Substitutions in a nanobody directed at a phage tail fiber assembly protein

A tryptophan set in a β-strand is the most distinctive residue of the site examined here, on the probable tail fiber assembly protein of Acyrthosiphon pisum secondary endosymbiont phage 1. The binder is a nanobody of 116 residues. All structures are computational predictions, and all outcomes are computed at their interfaces rather than measured.

Target sequence: MDCNRMVIMNSVNEETYYFGQRKLAWFAGSMKKDYIEAGSWDDKAKAVPYSVYREFALNPAPIGKTLGISEKGDPIWVDIPPKTKHQLITEAEDKKSGLMQGAREVISPLQDAIDLEMATQEETQKLTAWKRYRVLLNRLDTSNAPDIDWPKKPE

Starting binder sequence: QLQLVESGGGLVQAGGSMRLSCAASGTISNYFIGWHRQAPGKQRELVAKIFRERMFYDDSVKGRFTISRDNTKNTVYLQMNSLKVEDTAVYYCAAEPFIRPFGFYWGQGTQVTVSS

Modelled complex:
Amino acid sequence: MDCNRMVIMNSVNEETYYFGQRKLAWFAGSMKKDYIEAGSWDDKAKAVPYSVYREFALNPAPIGKTLGISEKGDPIWVDIPPKTKHQLITEAEDKKSGLMQGAREVISPLQDAIDLEMATQEETQKLTAWKRYRVLLNRLDTSNAPDIDWPKKPE
Amino acid sequence: QLQLVESGGGLVQAGGSMRLSCAASGTISNYFIGWHRQAPGKQRELVAKIFRERMFYDDSVKGRFTISRDNTKNTVYLQMNSLKVEDTAVYYCAAEPFIRPFGFYWGQGTQVTVSS
């Protein structure tokens, strides 16, 4: 075992960073072999100066912007398109579906405890609260997204 | 979505020490986890990052700061020794995906103030 490799104090200024061309991705050059072995390396990835990496990878995008790629393969900030009504409704439906699934996972074992006459008073109260929540979720009309009155999650 | 919560910041005298913690809501094995700082009026800059057993430091903090992690707690630490007034900044924990292009997961930041 080569113990000399256990204390690696690399400079962030010595790392070469790459910007992907096939997909928007950042690669650390020191990990290139690992990316290749995993099959995720972009063989057209473009080396960028640290100042470019700092601006586009390390700092948040300006308000209303997202990461894009120029015709020359450089990172750039591009406008985020406004969400359509359809997209807003789809996002609301996805949220409702996720919350319904979460409620089911809480309710199912509590209902088992009730059915087996093993429920504590606390479990019975929790079951009632979560069933009410699920009823309110199920009744939500998401067609008015993003103006939706989401019921408050129990606890 | 990976969530990051920083803690441990505060006021310290120059020459003193402080340890920052960054707790992650999930497994961090596919991320570089790093500490960044932003002084007033300046751009956010990388201070240190860690991936598995590999640690990287900005030259301005080498020998003074140590990044480490506890995999059982999904927590990354920044031990800051020999603090200087110029280390004063908001310190942010960030998860840098090396596989996906969608953004860094950022914490809300913790203020570190070093007084002379």

Numbering is sequential along each chain and follows no antibody scheme. Each candidate is made from the parent, the best design so far. The starting binder cannot be placed reliably on the target, so its contacts are unknown.

The first candidate, F56->H/F104->W, replaces phenylalanines in the binder's CDR2 and CDR3 loops. With the pair in place, the binder is predicted to roughly match the parent. Both positions stay aromatic, the placement stays uncertain, and the pair is not kept.

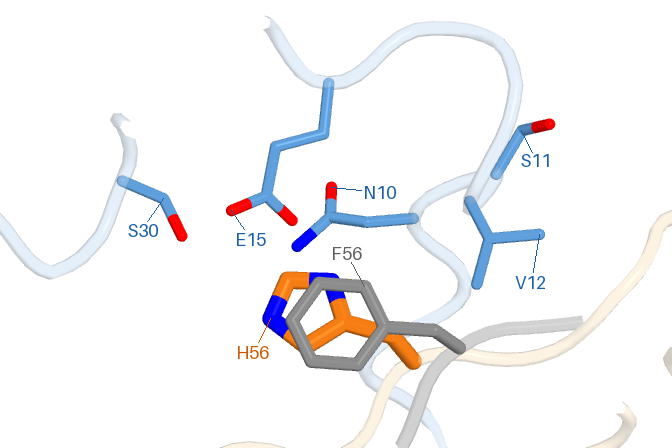
Binder substitution F56->H, with the old side chain in gray, the new one in orange, and target residues N10, S11, V12, E15 and S30 in blue. Dashes in these pictures mark polar contacts in a single prediction; the text counts only contacts that most of the models share.

F104->Y adds a hydroxyl to the same CDR3 ring. Against the parent, it loses on predicted binding, and it is dropped. No dependable model of the complex is available to explain why.

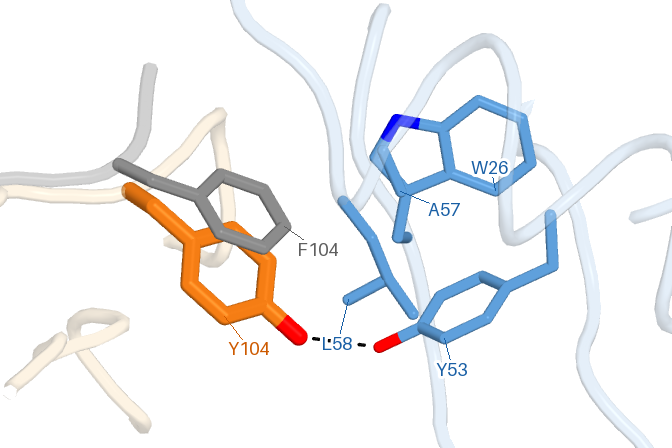
Binder substitution F104->Y with target residues W26, Y53, A57 and L58.

R54->Q exchanges a positive charge in CDR2 for a neutral amide. If the binder is given this substitution, it is expected to bind the target much as before. Its position on the target remains unresolved, and the arginine stays.

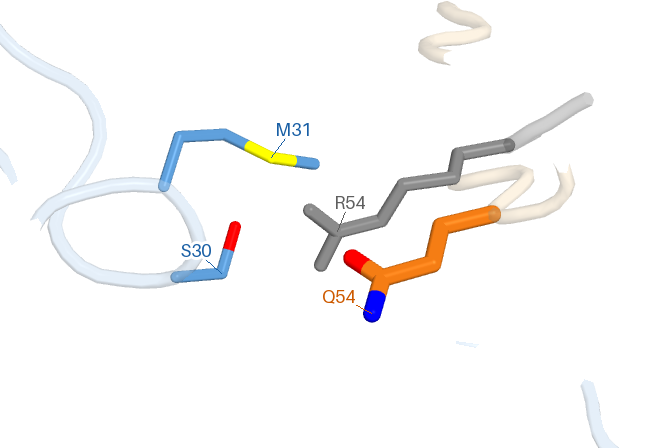
Binder substitution R54->Q with target residues S30 and M31.

P101->F puts a large aromatic side chain in place of a CDR3 proline. According to the structural model, this decreases binding to the target. Proline restricts the backbone, so the loop may change shape, but there are no reliable contacts to support that idea. The parent is retained.

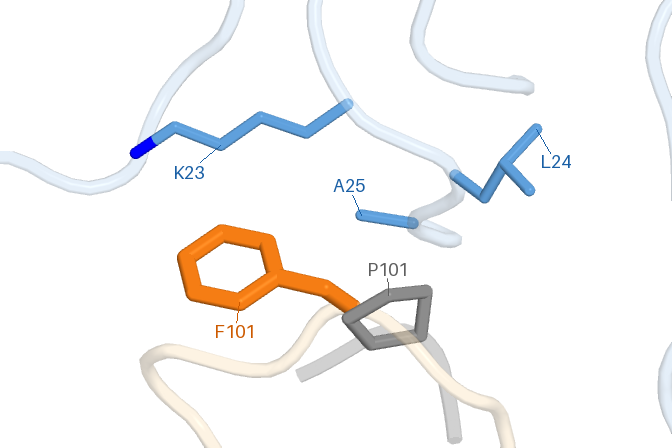
Binder substitution P101->F with target residues K23, L24 and A25.

The binder is next altered by Y57->I, which trades a CDR2 ring for a branched aliphatic side chain. Its predicted grip on the target stays about as it was. The complex is still poorly defined, and the substitution is set aside.

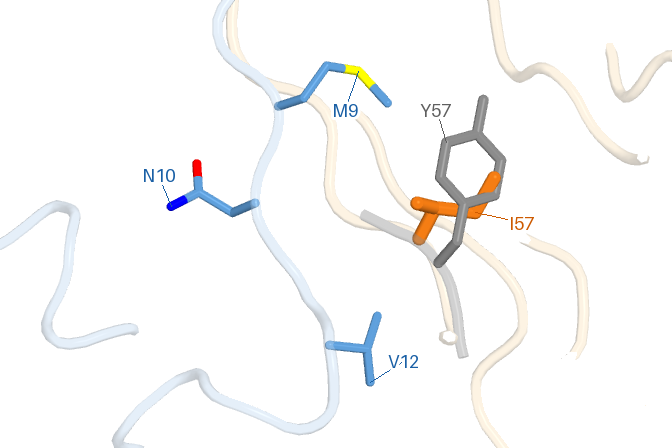
Binder substitution Y57->I with target residues M9, N10 and V12.

P101->K replaces the CDR3 proline with a flexible, positively charged residue. With lysine in place, the binder is expected to perform about as well as the parent, which is retained. The placement is again uncertain, but the tie suggests that loss of proline alone does not explain the phenylalanine result.

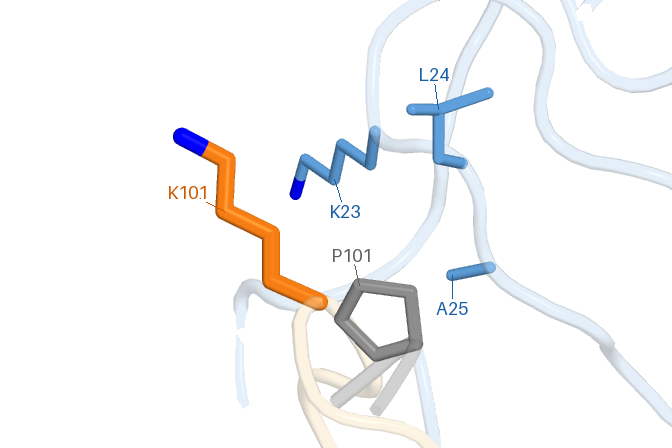
Binder substitution P101->K with target residues K23, L24 and A25.

M55->T/E96->Q shortens a CDR2 side chain and turns a CDR3 carboxylate into an amide. Against the parent, the pair wins on predicted binding by a wide margin, and this candidate becomes the parent. The model now places the binder with confidence. Binder T55 makes a backbone hydrogen bond with target N10, while binder Q96 hydrogen-bonds to target Y35 and the backbone of target W26. Unlike a carboxylate, an amide can donate hydrogen bonds and be buried at modest cost, which may suit this aromatic patch. Neither substitution is tested alone, however, so the gain belongs to the pair.

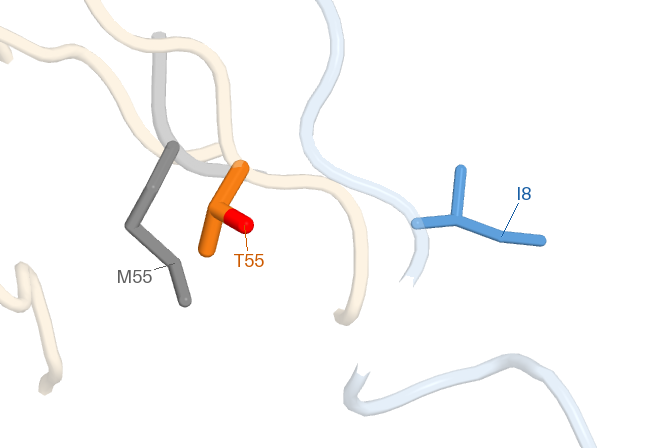
Binder substitution M55->T with target residue I8.

P101->L/F104->I introduces aliphatic side chains into CDR3. In the parent, P101 shares a main-chain hydrogen bond with target W26 and rests against target F27, Y35 and S40, while binder F104 lies on target A57 and L58. Given both substitutions, the binder is predicted to bind far worse. It no longer has a reliable placement and is discarded. Either change could disturb the fit of the loop.

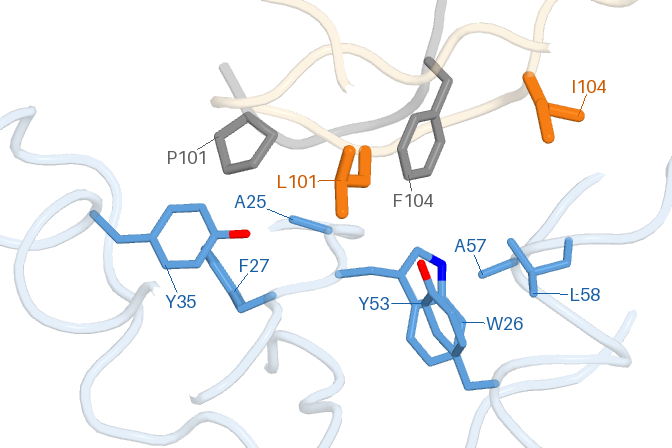
Binder substitutions P101->L/F104->I with target residues including W26, F27, Y35, A57 and L58.

P101->L alone changes the proline beside target W26, F27 and Y35 and leaves binder F104 intact. According to the structural model, it greatly decreases binding. The defined placement again disappears, so this substitution is sufficient for a large loss. The proline, which is kept, probably fits the aromatic patch compactly and holds its own backbone in position to bond with the target strand. The earlier tie with lysine arose in a parent with no defined interface to lose.

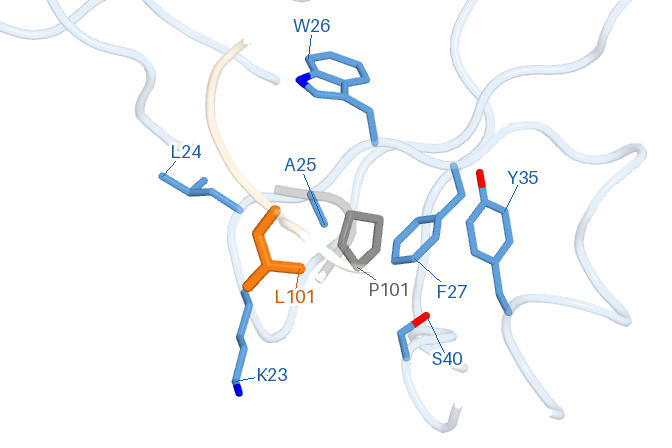
Binder substitution P101->L with target residues including W26, F27, Y35 and S40.

T55->Q/Y57->M alters the stretch of CDR2 that runs along the target's N-terminal segment. Binder T55 has a backbone hydrogen bond with target N10, and binder Y57 leans on target M9 while pairing its main chain with target N10 and V12. The predicted grip is loosened by the pair, which is rejected. Binder M57 keeps the main-chain bonds but loses the contact with M9. Binder Q55 touches target V7 and M9 and pairs with the backbone of target I8 and N10. Elsewhere, contacts form around target I8, but the salt bridge from binder K49 to target E15 is lost, as is packing against target D34 and N59. Closer pairing at one edge may come at the expense of the wider interface.

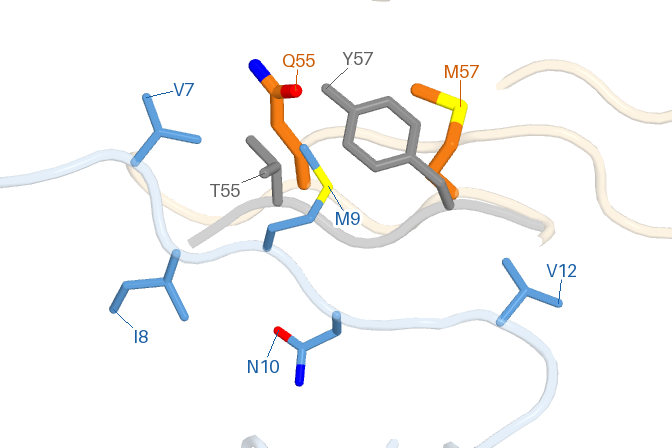
Binder substitutions T55->Q/Y57->M with target residues V7, I8, M9, N10 and V12.

I99->S shrinks a CDR3 residue that only grazes target A38 and S40. With serine in place, the binder is predicted to outperform the parent, and the substitution is carried forward. Serine brushes the same residues, and the only new feature is a close approach of like charges, binder D59 and target E14. The contacts therefore do not explain the gain. A small polar residue may simply suit a position where a hydrophobic one finds little to cover.

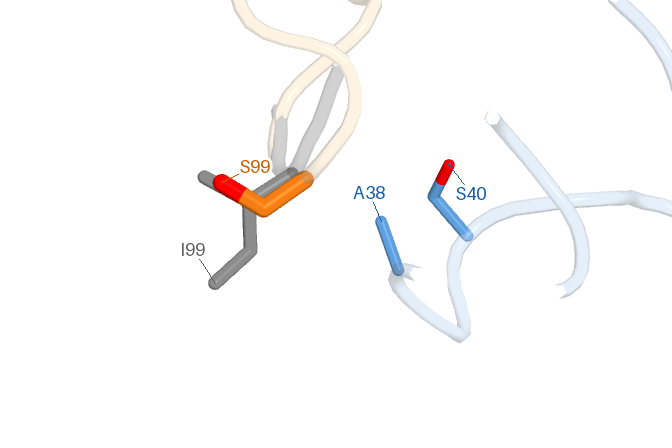
Binder substitution I99->S with target residues A38 and S40.

F102->E puts an acid in place of a CDR3 ring that lies against target K23 and A25. Against the parent, it roughly ties on computed binding, and it is not adopted. Glutamate keeps the A25 contact but forms no salt bridge with K23. Small gains and losses elsewhere may cancel, and the ring appears dispensable.

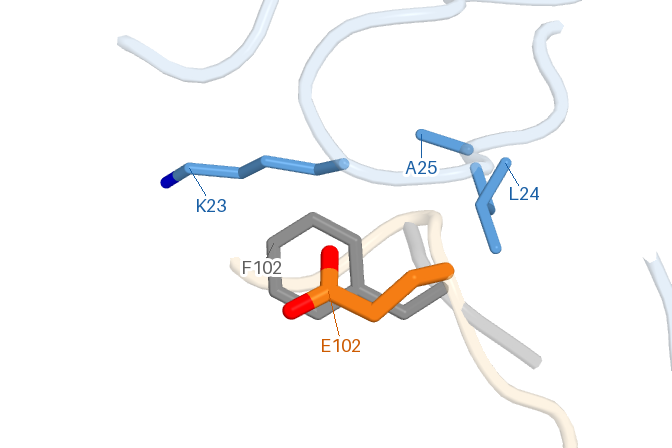
Binder substitution F102->E with target residues K23, L24 and A25.

K49->Y/S99->Y places a tyrosine in both CDR2 and CDR3. Binder K49 forms a salt bridge with target E15 and a hydrogen bond with target S30, and binder S99 lightly touches target A38 and S40. If the binder is given the pair, it is predicted to bind worse, so the parent stands. Binder Y49 meets target V12 and hydrogen-bonds to E15, whereas Y99 gains no contact for its added bulk. Binder R52 forms salt bridges with target D34 and E37, while binder R54 loses its bridge to D34 and binder F56 leaves target M31. These mixed changes single out neither tyrosine.

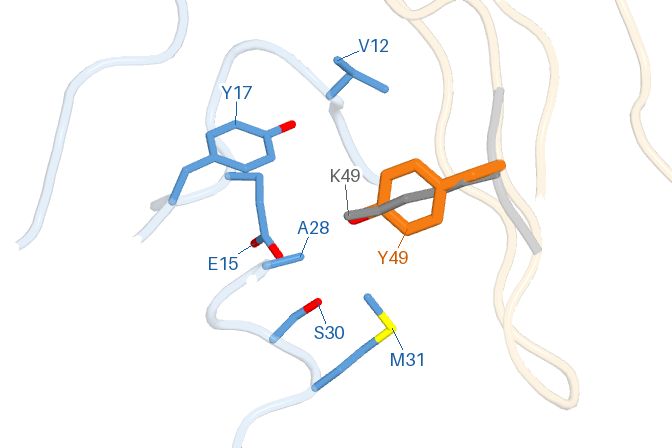
Binder substitution K49->Y, one of the pair, with target residues including V12, E15, S30 and M31.

K49->Y alone replaces the lysine that engages target E15 and S30. According to the structural model, it leaves binding essentially unaffected, and it is not kept. The tyrosine hydrogen-bonds to E15 and sits against target V12 and M31, which plausibly compensates for the lost salt bridge. The comparison points to S99->Y as the liability in the preceding pair, at least alongside Y49, consistent with a preference for a small residue at binder position 99.

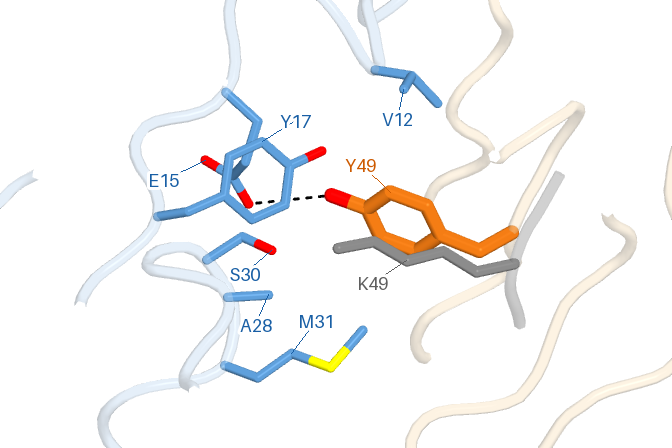
Binder substitution K49->Y with target residues V12, E15, Y17, A28, S30 and M31.

The binder is then altered by R54->L/Y57->H. Its R54 forms a salt bridge with target D34 and a hydrogen bond to the backbone of target S30, and its Y57 lies along target M9, N10 and V12. The modelled grip is greatly loosened. The candidate cannot be positioned with confidence and is discarded. Leucine can make neither of the arginine's polar interactions, and histidine offers less surface to M9, but their effects are not separated. The earlier ties at these positions say little here, because they preceded a defined interface.

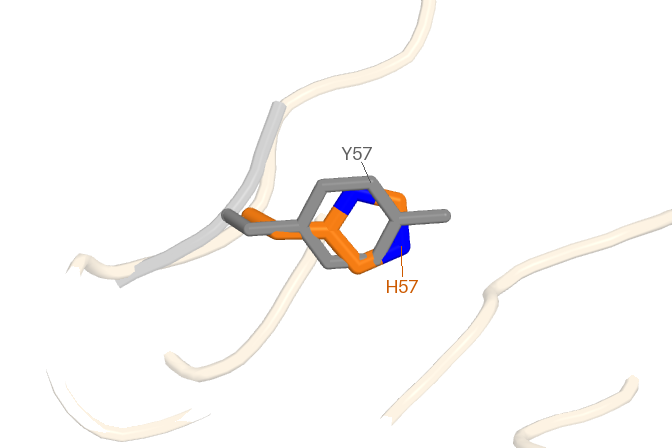
Binder substitution Y57->H, with the parent laid onto the candidate's pose and no target residue near enough to draw.

F98->I removes a CDR3 ring that contacts target M31, D34 and Y35, at a residue with a backbone hydrogen bond to target S40. With isoleucine in place, the binder is predicted to roughly match the parent, which is retained. Isoleucine loses M31 but preserves the other interactions, suggesting that a smaller hydrophobic side chain covers this surface adequately.

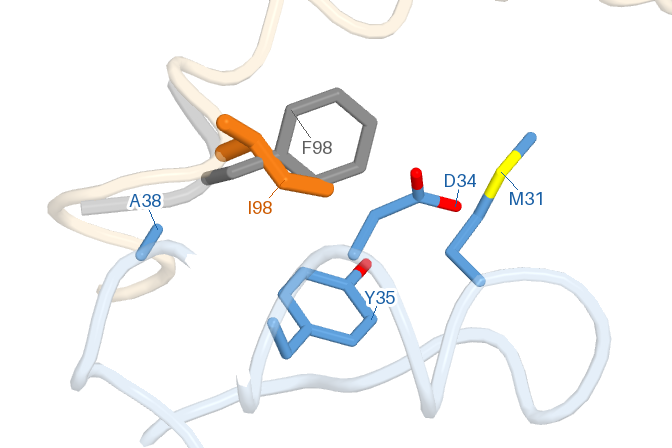
Binder substitution F98->I with target residues M31, D34, Y35 and A38.

T55->Y enlarges the CDR2 residue that has a backbone hydrogen bond with target N10. Against the parent, it is expected to tie on binding, and threonine stays. Tyrosine keeps that bond and adds no contact of its own, so the side chain seems to contribute little directly in this parent.

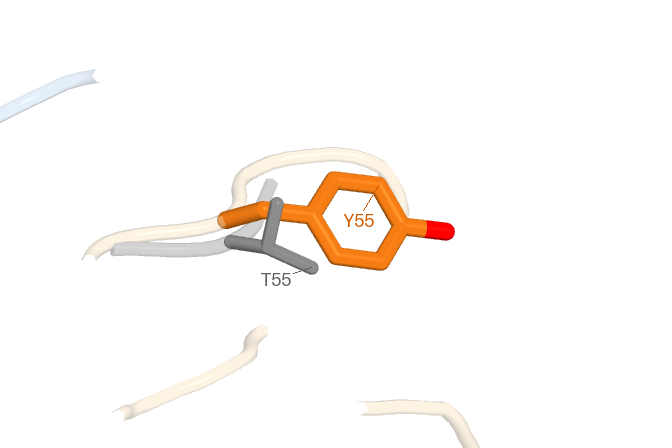
Binder substitution T55->Y, with no target residue near enough to draw.

F32->L replaces a CDR1 ring that rests on target M31. Given this substitution, the binder is predicted to bind slightly better, and the change is kept. Leucine holds the M31 contact, and binder Q96 now also packs against target Y35. The smaller side chain may let CDR3 settle a little closer, although so slight a gain supports only a tentative reading.

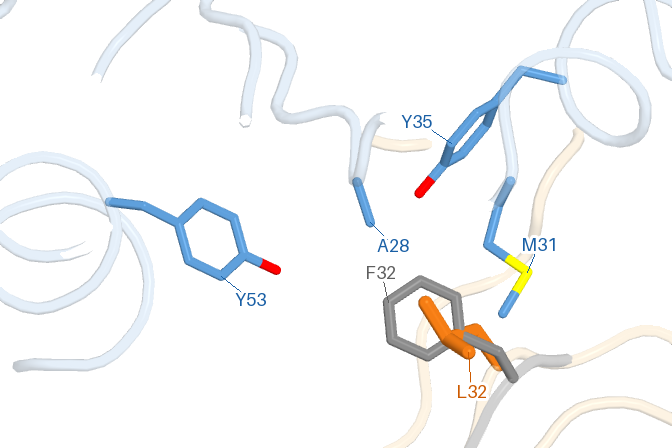
Binder substitution F32->L with target residues A28, M31, Y35 and Y53.

This candidate is the best design overall. It carries F32->L/M55->T/E96->Q/I99->S, has a confidently modelled interface, and is predicted to bind far better than the starting binder.

Final binder sequence: QLQLVESGGGLVQAGGSMRLSCAASGTISNYLIGWHRQAPGKQRELVAKIFRERTFYDDSVKGRFTISRDNTKNTVYLQMNSLKVEDTAVYYCAAQPFSRPFGFYWGQGTQVTVSS

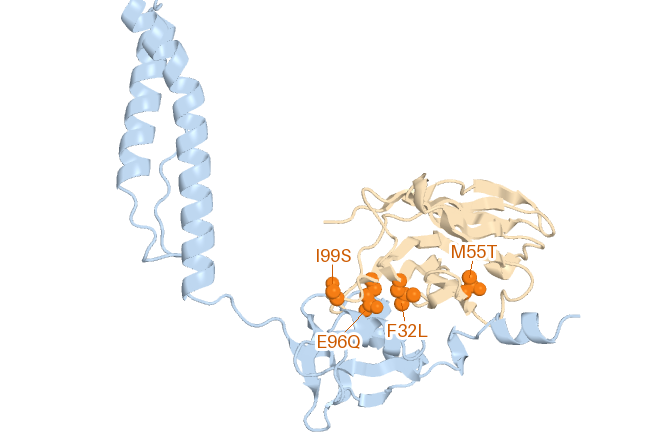
The whole final complex, with the target in pale blue, the binder in pale orange and the side chains that differ from the start as orange spheres.

The predictions favor a binder whose CDR3 fits the aromatic patch of target W26, F27 and Y35, with proline at 101 and a neutral, hydrogen-bonding glutamine at 96, the latter introduced only together with threonine at 55. Around this core they favor hydrophobic side chains: leucine at 32 on target M31, phenylalanine or isoleucine at 98 on target Y35, and the retained phenylalanine at 104 on target A57 and L58. Binder position 99 does best when small and polar.

In CDR2, the favored design keeps arginine at 54 against target D34 and tyrosine at 57 on target M9, with main-chain pairing to target N10 and V12. Lysine or tyrosine at 49 can engage target E15. Framework residues, left unvaried, extend the interface to target Y50, R54, L58 and N59. The binder tolerates tyrosine at 55 and glutamate at 102. The predictions argue against replacing the proline at 101, placing bulk at 99, or changing the tyrosine at 57 together with position 54 or 55.